# Minibinder substitutions against a DUF1871 family protein

The target was a DUF1871 family protein from Thermaceae.

Target sequence: MQDLAAQVQTYLQIYDPLGLGELAPPEQLYGPVVAEIVEQLALVRSAEEAAQAIHRVLYLAYGNQAGSVRNYAELGRDLFRLFQQDA

Starting binder sequence: SEEEEERLIERLLREADAAGRREGKPEARVPFIEEVIFANGFSARFIRRLFRAMLRRWPKLQSDILALYQRVLERRAQ

Predicted starting complex, target first:
């Protein structure tokens, strides 16, 4: 399966950076932000930039619930690696 | 407790590695975890922690790991 958007959404569900899994079934979470995150991740040049981009998209969509960008290091690294494999 | 969960996760990953070595197929690690998940009543939080650890430990099995997570979600939605 090579659906990049579905993979990004699954990563967001697994990492659940906003803690939303306690409020709704995980499969329904993060769908609205996936397309923007995919677009931003195509432009980043490092894992650090990926973490910053993911955090920025979530902060704009969900506000302060997005928390600190430092909490996005692992997710950013993993998603940056995902996009490098598709190159 | 979180410490007990971390020890269990590490043990499961080591056992999955052993399954991969026994079968000579690194991807056999994922079906091993699948059987454990479906045989036990782990919380959603523990499952997410387990999957994060799997992604860190086995980056080359990323696609198999993500596909398994979706199967777990589908089953738990019933």
């Amino acid at each position: 399966m090579q659906d990049l958007a579905a993979q990004v959404q699954t990563y967001l569900q697994i990492y659940d950076p906003l803690g939303l899994g306690e409020l709704a079934p995980p499969e329904q979470l993060y769908g609205p932000v996936v397309a923007e995150i995919v677009e931003q991740l195509a432009l980043v040049r490092s894992a650090e930039e990926a973490a910053q981009a993911i955090h920025r998209v979530l902060y704009l969509a969900y506000g302060n619930q997005a928390g600190s960008v430092r909490n996005y290091a692992e997710l950013g690294r993993d998603l940056f690696r995902l996009f490098q494999q598709d190159a | 407790s979180e410490e007990e969960e971390e020890r269990l996760i590490e043990r499961l990953l080591r056992e999955a590695d052993a399954a991969g070595r026994r079968e000579g197929k690194p991807e056999a690690r994922v079906p091993f975890i699948e059987e454990v998940i479906f045989a036990n009543g782990f919380s959603a939080r523990f499952i997410r922690r387990l999957f994060r650890a799997m992604l860190r430990r086995w980056p080359k099995l990323q696609s198999d790991i993500l596909a398994l997570y979706q199967r777990v979600l589908e089953r738990r939605a019933q």

The structures and binding effects described here, however reasonable they look, were computed rather than measured.

## The target-facing sides of helices 3 and 4

Trial 1 made L66F in binder helix 4, and the predicted effect was negative. L66 had nestled against target Q7, T10 and Y11, whereas the phenylalanine variant could not be placed reliably on the target. The rigid ring may have been too bulky for that spot, and leucine stayed.

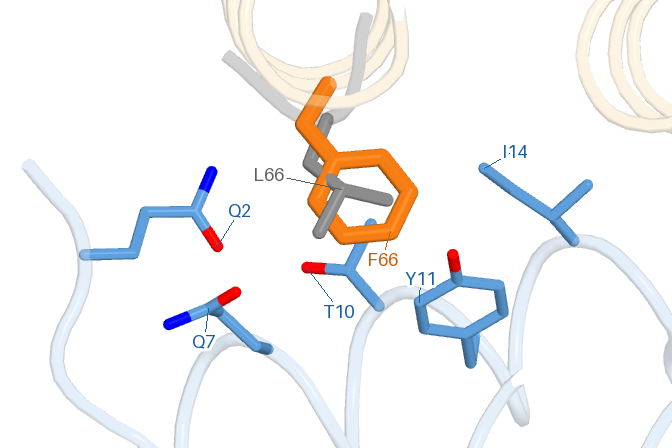
L66F near target Q7, T10 and Y11, with the old side chain gray, the new one orange and target residues blue. In every panel, a dashed line is a polar contact in that particular model; the text counts only contacts that most of the models share.

In trial 2, L55M in helix 3 was predicted to diminish binding. Leucine had touched both target Y11 and I14, but methionine kept only Y11, and binder Q70 lost its hydrogen bond to target Q13. A branched side chain seemed to span the two hydrophobic residues better than a flexible, linear one.

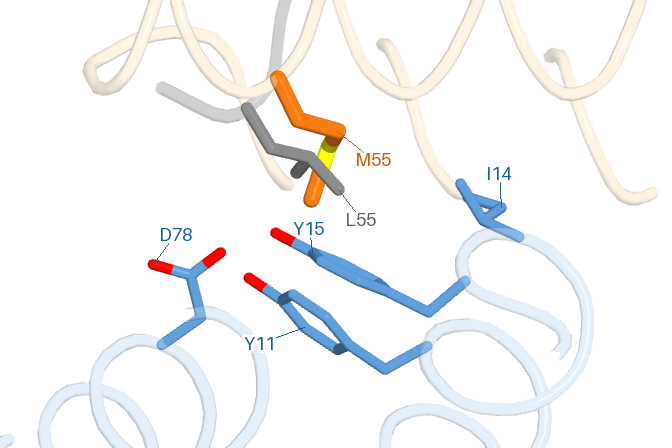
L55M beside target Y11, I14 and Y15.

Trial 3, R56S in helix 3, was predicted to be neutral. The salt bridge to target E74 disappeared, and serine only grazed target R77. Binder R52 took up pairing with E74, possibly compensating, while giving up its hydrogen bond to the target I14 backbone. The starting design remained the parent.

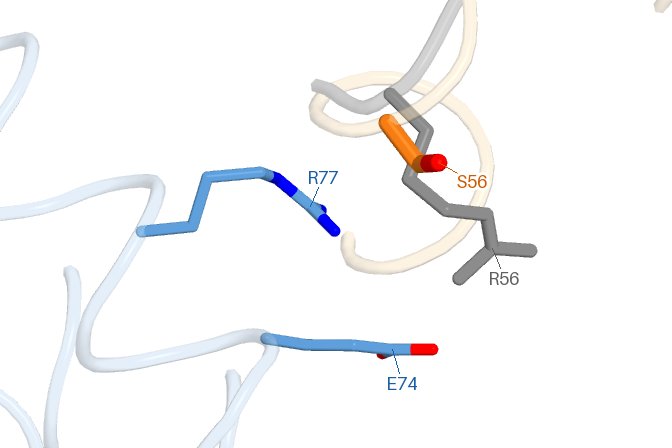
R56S with target E74 and R77.

With F51Y in trial 4, predicted affinity decreased sharply. F51, in helix 3, had rested on target I14, and the variant yielded no dependable bound model. Tyrosine adds only a hydroxyl, which suggested that a polar group was poorly accommodated in these hydrophobic surroundings.

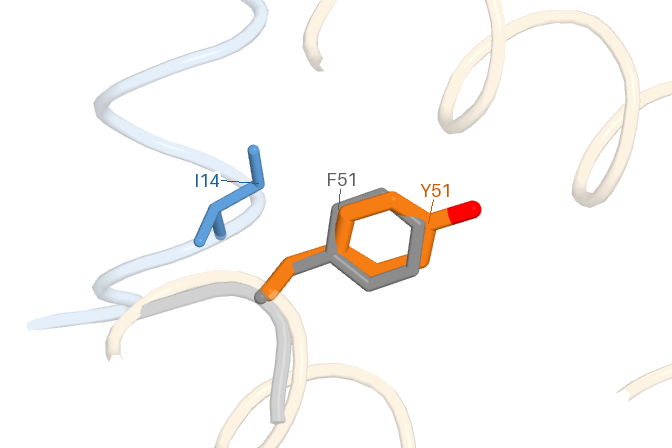
F51Y next to target I14.

Trial 5 tested L55Y, which was predicted to be strongly deleterious. Leucine's fit against target Y11 and I14 gave way to an uncertain binding arrangement. Together with the methionine result, this pointed to a site sensitive to both shape and size.

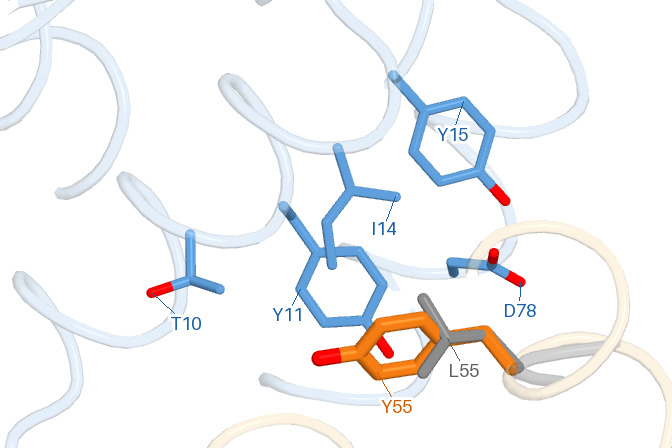
L55Y laid onto the earlier design's pose, near target Y11, I14 and Y15.

Predicted binding was reduced by R52W in trial 6. From helix 3, arginine had donated a hydrogen bond to the target I14 backbone and lain against target Y15. The variant had no trustworthy placement, perhaps because a broad indole could not reproduce arginine's slender reach.

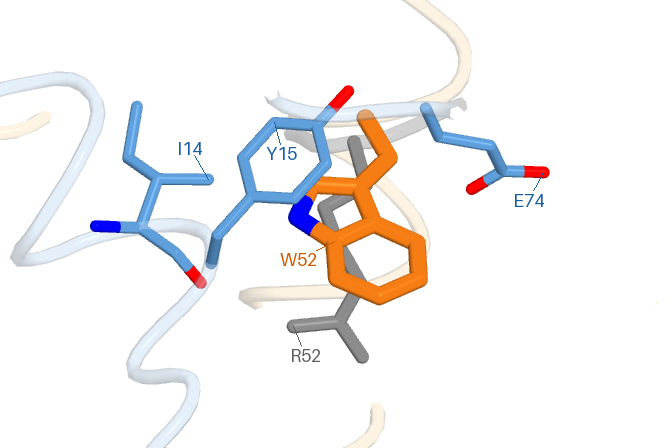
R52W near target I14, Y15 and E74.

## The scaffold and the interface rim

Trial 7 introduced R14E in binder helix 1, and predicted affinity increased. Neither residue made a persistent contact with the target, so the contacts did not explain the gain. The charge reversal might have acted through the binder's own fold or its overall charge. R14E was carried forward.

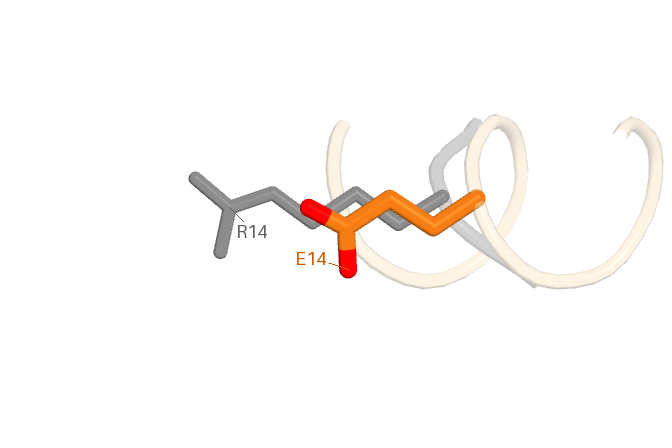
R14E in the binder, with no target residue close enough to draw.

In trial 8, R45K in helix 3 had a strongly negative predicted effect. R45 had only brushed target E22, yet the lysine variant could not be docked with confidence. The charge was conserved, and so light a contact did not account for so large a loss.

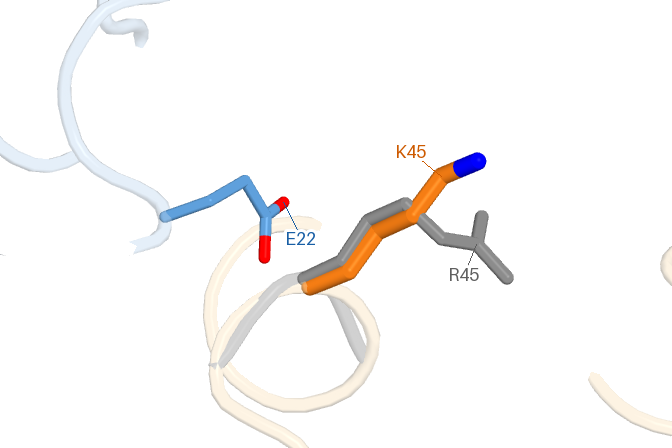
R45K laid onto the earlier design's pose, beside target E22.

Trial 9, A67E in helix 4, was predicted to boost binding. Alanine had made no lasting target contact, while glutamate reached target Q2. Binder P59 also regained a contact with target R81 seen in the starting design. The longer polar side chain may have extended the rim of the interface, and the parent became R14E/A67E.

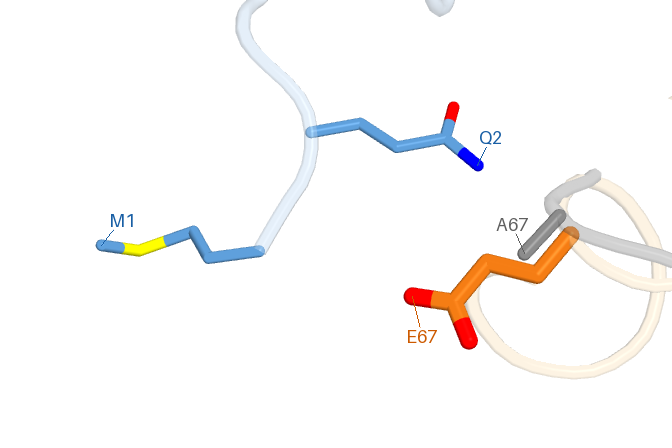
A67E with target M1 and Q2.

I33F, in helix 2, was predicted to be deleterious in trial 10. Neither side chain engaged the target consistently, leaving no direct explanation at the interface. The larger ring could have disturbed packing among the binder's helices.

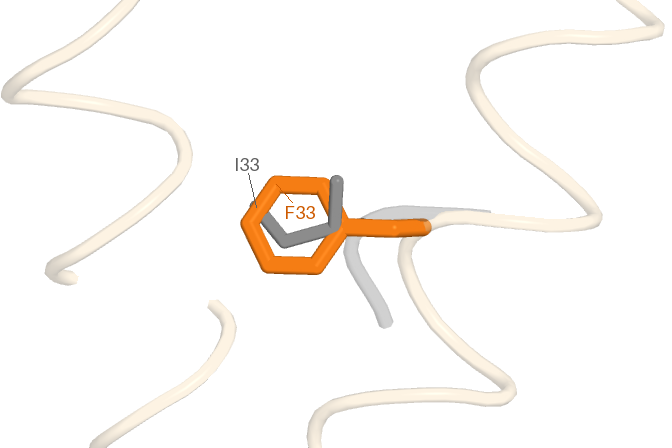
I33F in the binder, with no target residue within drawing range.

## Polar contacts around target Y11 and I14

Trial 11 made R48M in helix 3, and predicted binding was greatly reduced. In the parent, R48 lay against target I14 and formed salt bridges with target D16 and E22. No reliable complex emerged with methionine, which can mimic arginine's hydrocarbon stem but lacks the charge that probably suited this acidic loop.

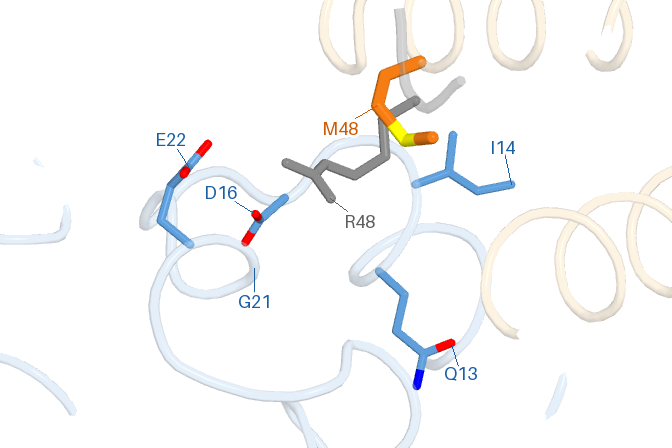
R48M among target I14, D16, G21 and E22.

For Q70Y in trial 12, the predicted effect was strongly negative. From helix 4, glutamine had hydrogen-bonded to both target T10 and Q13. Tyrosine kept only the bond to T10, and binder R48 lost its salt bridge to target E22. The compact amide, with separate donor and acceptor groups, appeared better suited to serving two partners.

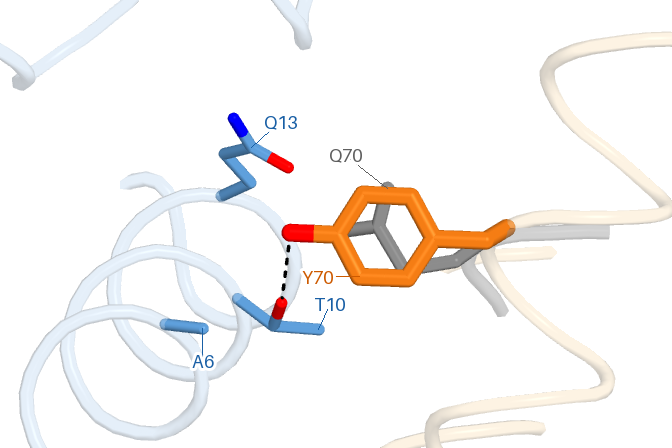
Q70Y facing target A6, T10 and Q13.

Trial 13 tested Q62A in helix 4, and predicted binding was improved. Glutamine had hydrogen-bonded to target Y11 and Q85, whereas alanine only skimmed Y11. The lost contacts did not explain the gain, although alanine favors helices, and the bonds may scarcely have repaid the cost of ordering and desolvating glutamine. The parent became R14E/Q62A/A67E.

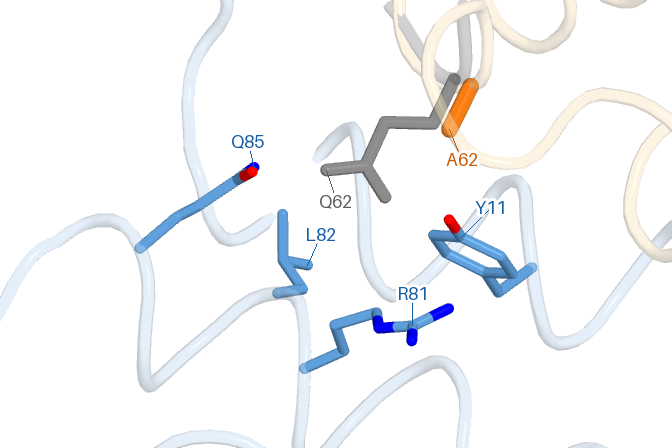
Q62A near target Y11, R81 and Q85.

In trial 14, R56K was predicted to diminish binding substantially. Both residues formed a salt bridge with target E74, so the contacts left the loss unexplained. Since serine had been neutral in an earlier parent, a simple need for arginine or for positive charge did not fit either.

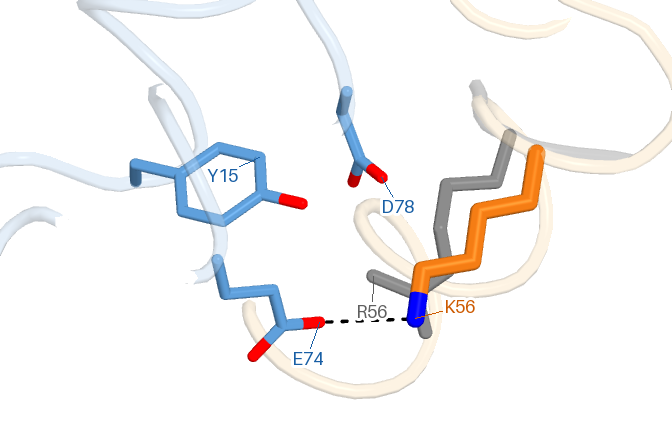
R56K near target Y15, E74 and D78, with the old binder laid onto the new pose.

## Helix 3 and its junction with helix 4

Predicted affinity decreased with S63P in trial 15. Serine had made a glancing contact with target Q7, and proline made no stable one. Proline lacks a backbone amide hydrogen and restricts backbone geometry, so it may have distorted the early part of helix 4.

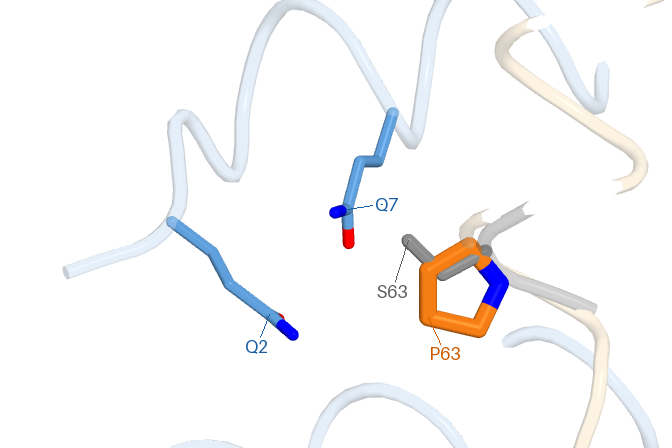
S63P with target Q2 and Q7.

Trial 16 repeated R52W on the updated parent, where it was predicted to be strongly deleterious. Arginine had contacted target I14 and Y15 and hydrogen-bonded to the I14 backbone. Tryptophan again left the binder's placement uncertain, so the accumulated substitutions had evidently not made it tolerable.

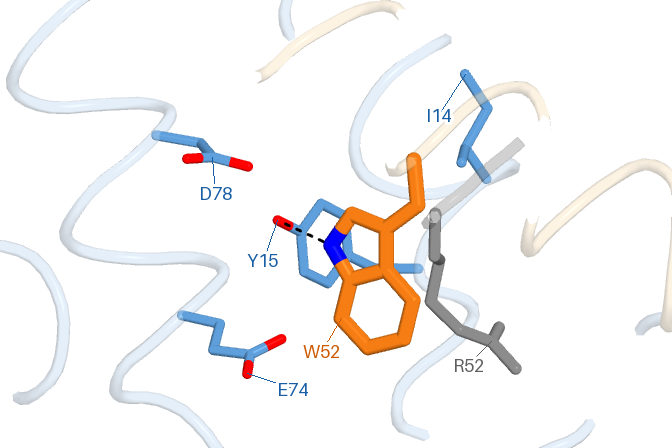
R52W beside target I14, Y15, E74 and D78.

Trial 17 made R52V, and predicted affinity decreased steeply. Valine retained contact with target Y15 but lost I14, including the backbone hydrogen bond, and the binder shifted. Binder R56 gained a salt bridge to target D78 but approached the like-charged target R77, while binder L66 and Q70 lost packing against target Y11 and T10, respectively. With both a larger and a smaller replacement disfavored, arginine's reach and hydrogen bonding probably helped to align the helices.

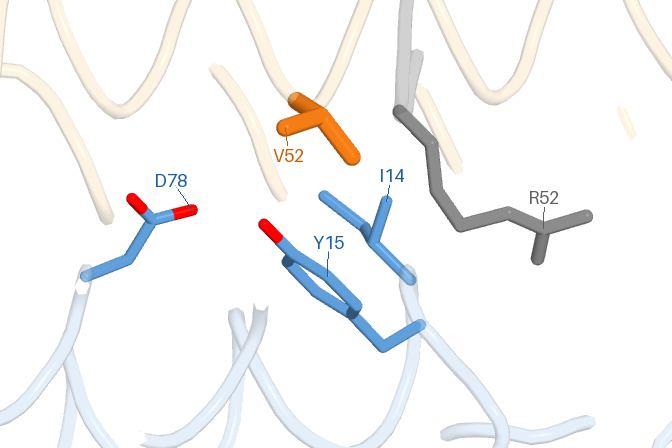
R52V near target I14, Y15 and D78.

In trial 18, W58N in the loop between helices 3 and 4 had a large negative predicted effect. Neither residue held a contact with the target, so the cause was not apparent at the interface. Tryptophan may have braced the turn that oriented the two helices.

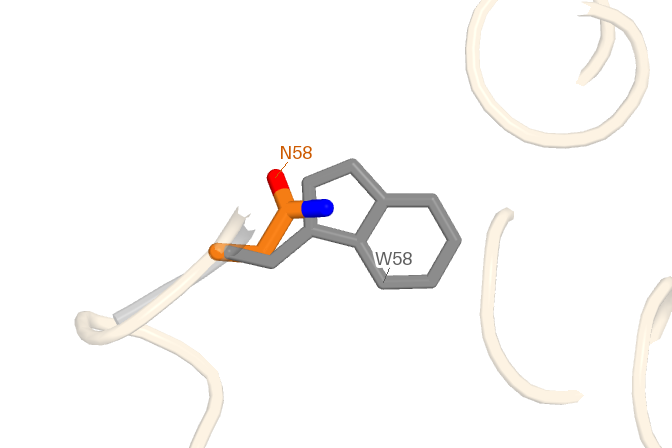
W58N in the binder loop, with no target residue near enough to show.

## The interface as a whole

The best design was R14E/Q62A/A67E, the parent since trial 13. Its predicted binding was greatly improved over the start, and its interface was modelled with confidence.

Final binder sequence: SEEEEERLIERLLEEADAAGRREGKPEARVPFIEEVIFANGFSARFIRRLFRAMLRRWPKLASDILELYQRVLERRAQ

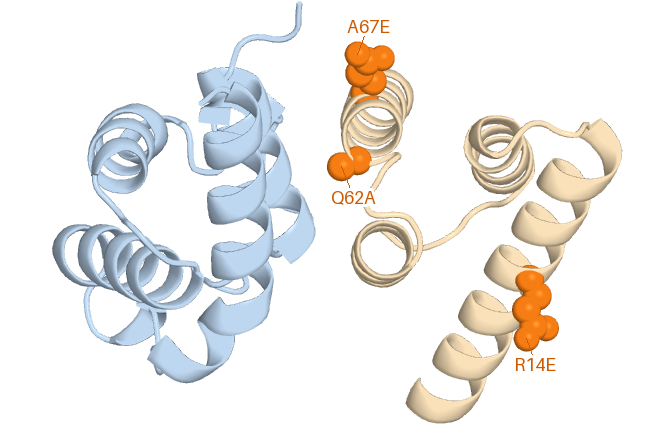
The final complex, with the target pale blue, the binder pale orange and the R14E/Q62A/A67E side chains as orange spheres.

The predictions favored a closely fitted hydrophobic face over target T10, Y11 and I14. Binder F51, L55, L66 and the untested Y69 supplied it, with phenylalanine preferred at 51 and leucine at 55 and 66. Around that face, they favored arginine at binder position 48 to cover target I14 and pair with D16, arginine at 52 to reach the target I14 backbone and Y15, and glutamine at 70 to bridge target T10 and Q13. Binder R56 paired with target E74, although serine was tolerated there in the starting design.

The predicted gains lay outside this core, with glutamate at binder positions 14 and 67 and alanine at 62. The predictions argued against adding bulk or a hydroxyl to the hydrophobic face, treating lysine as equivalent to binder R45 or R56, and placing proline at 63. They also favored keeping binder I33 and W58, even though neither made steady contact with the target.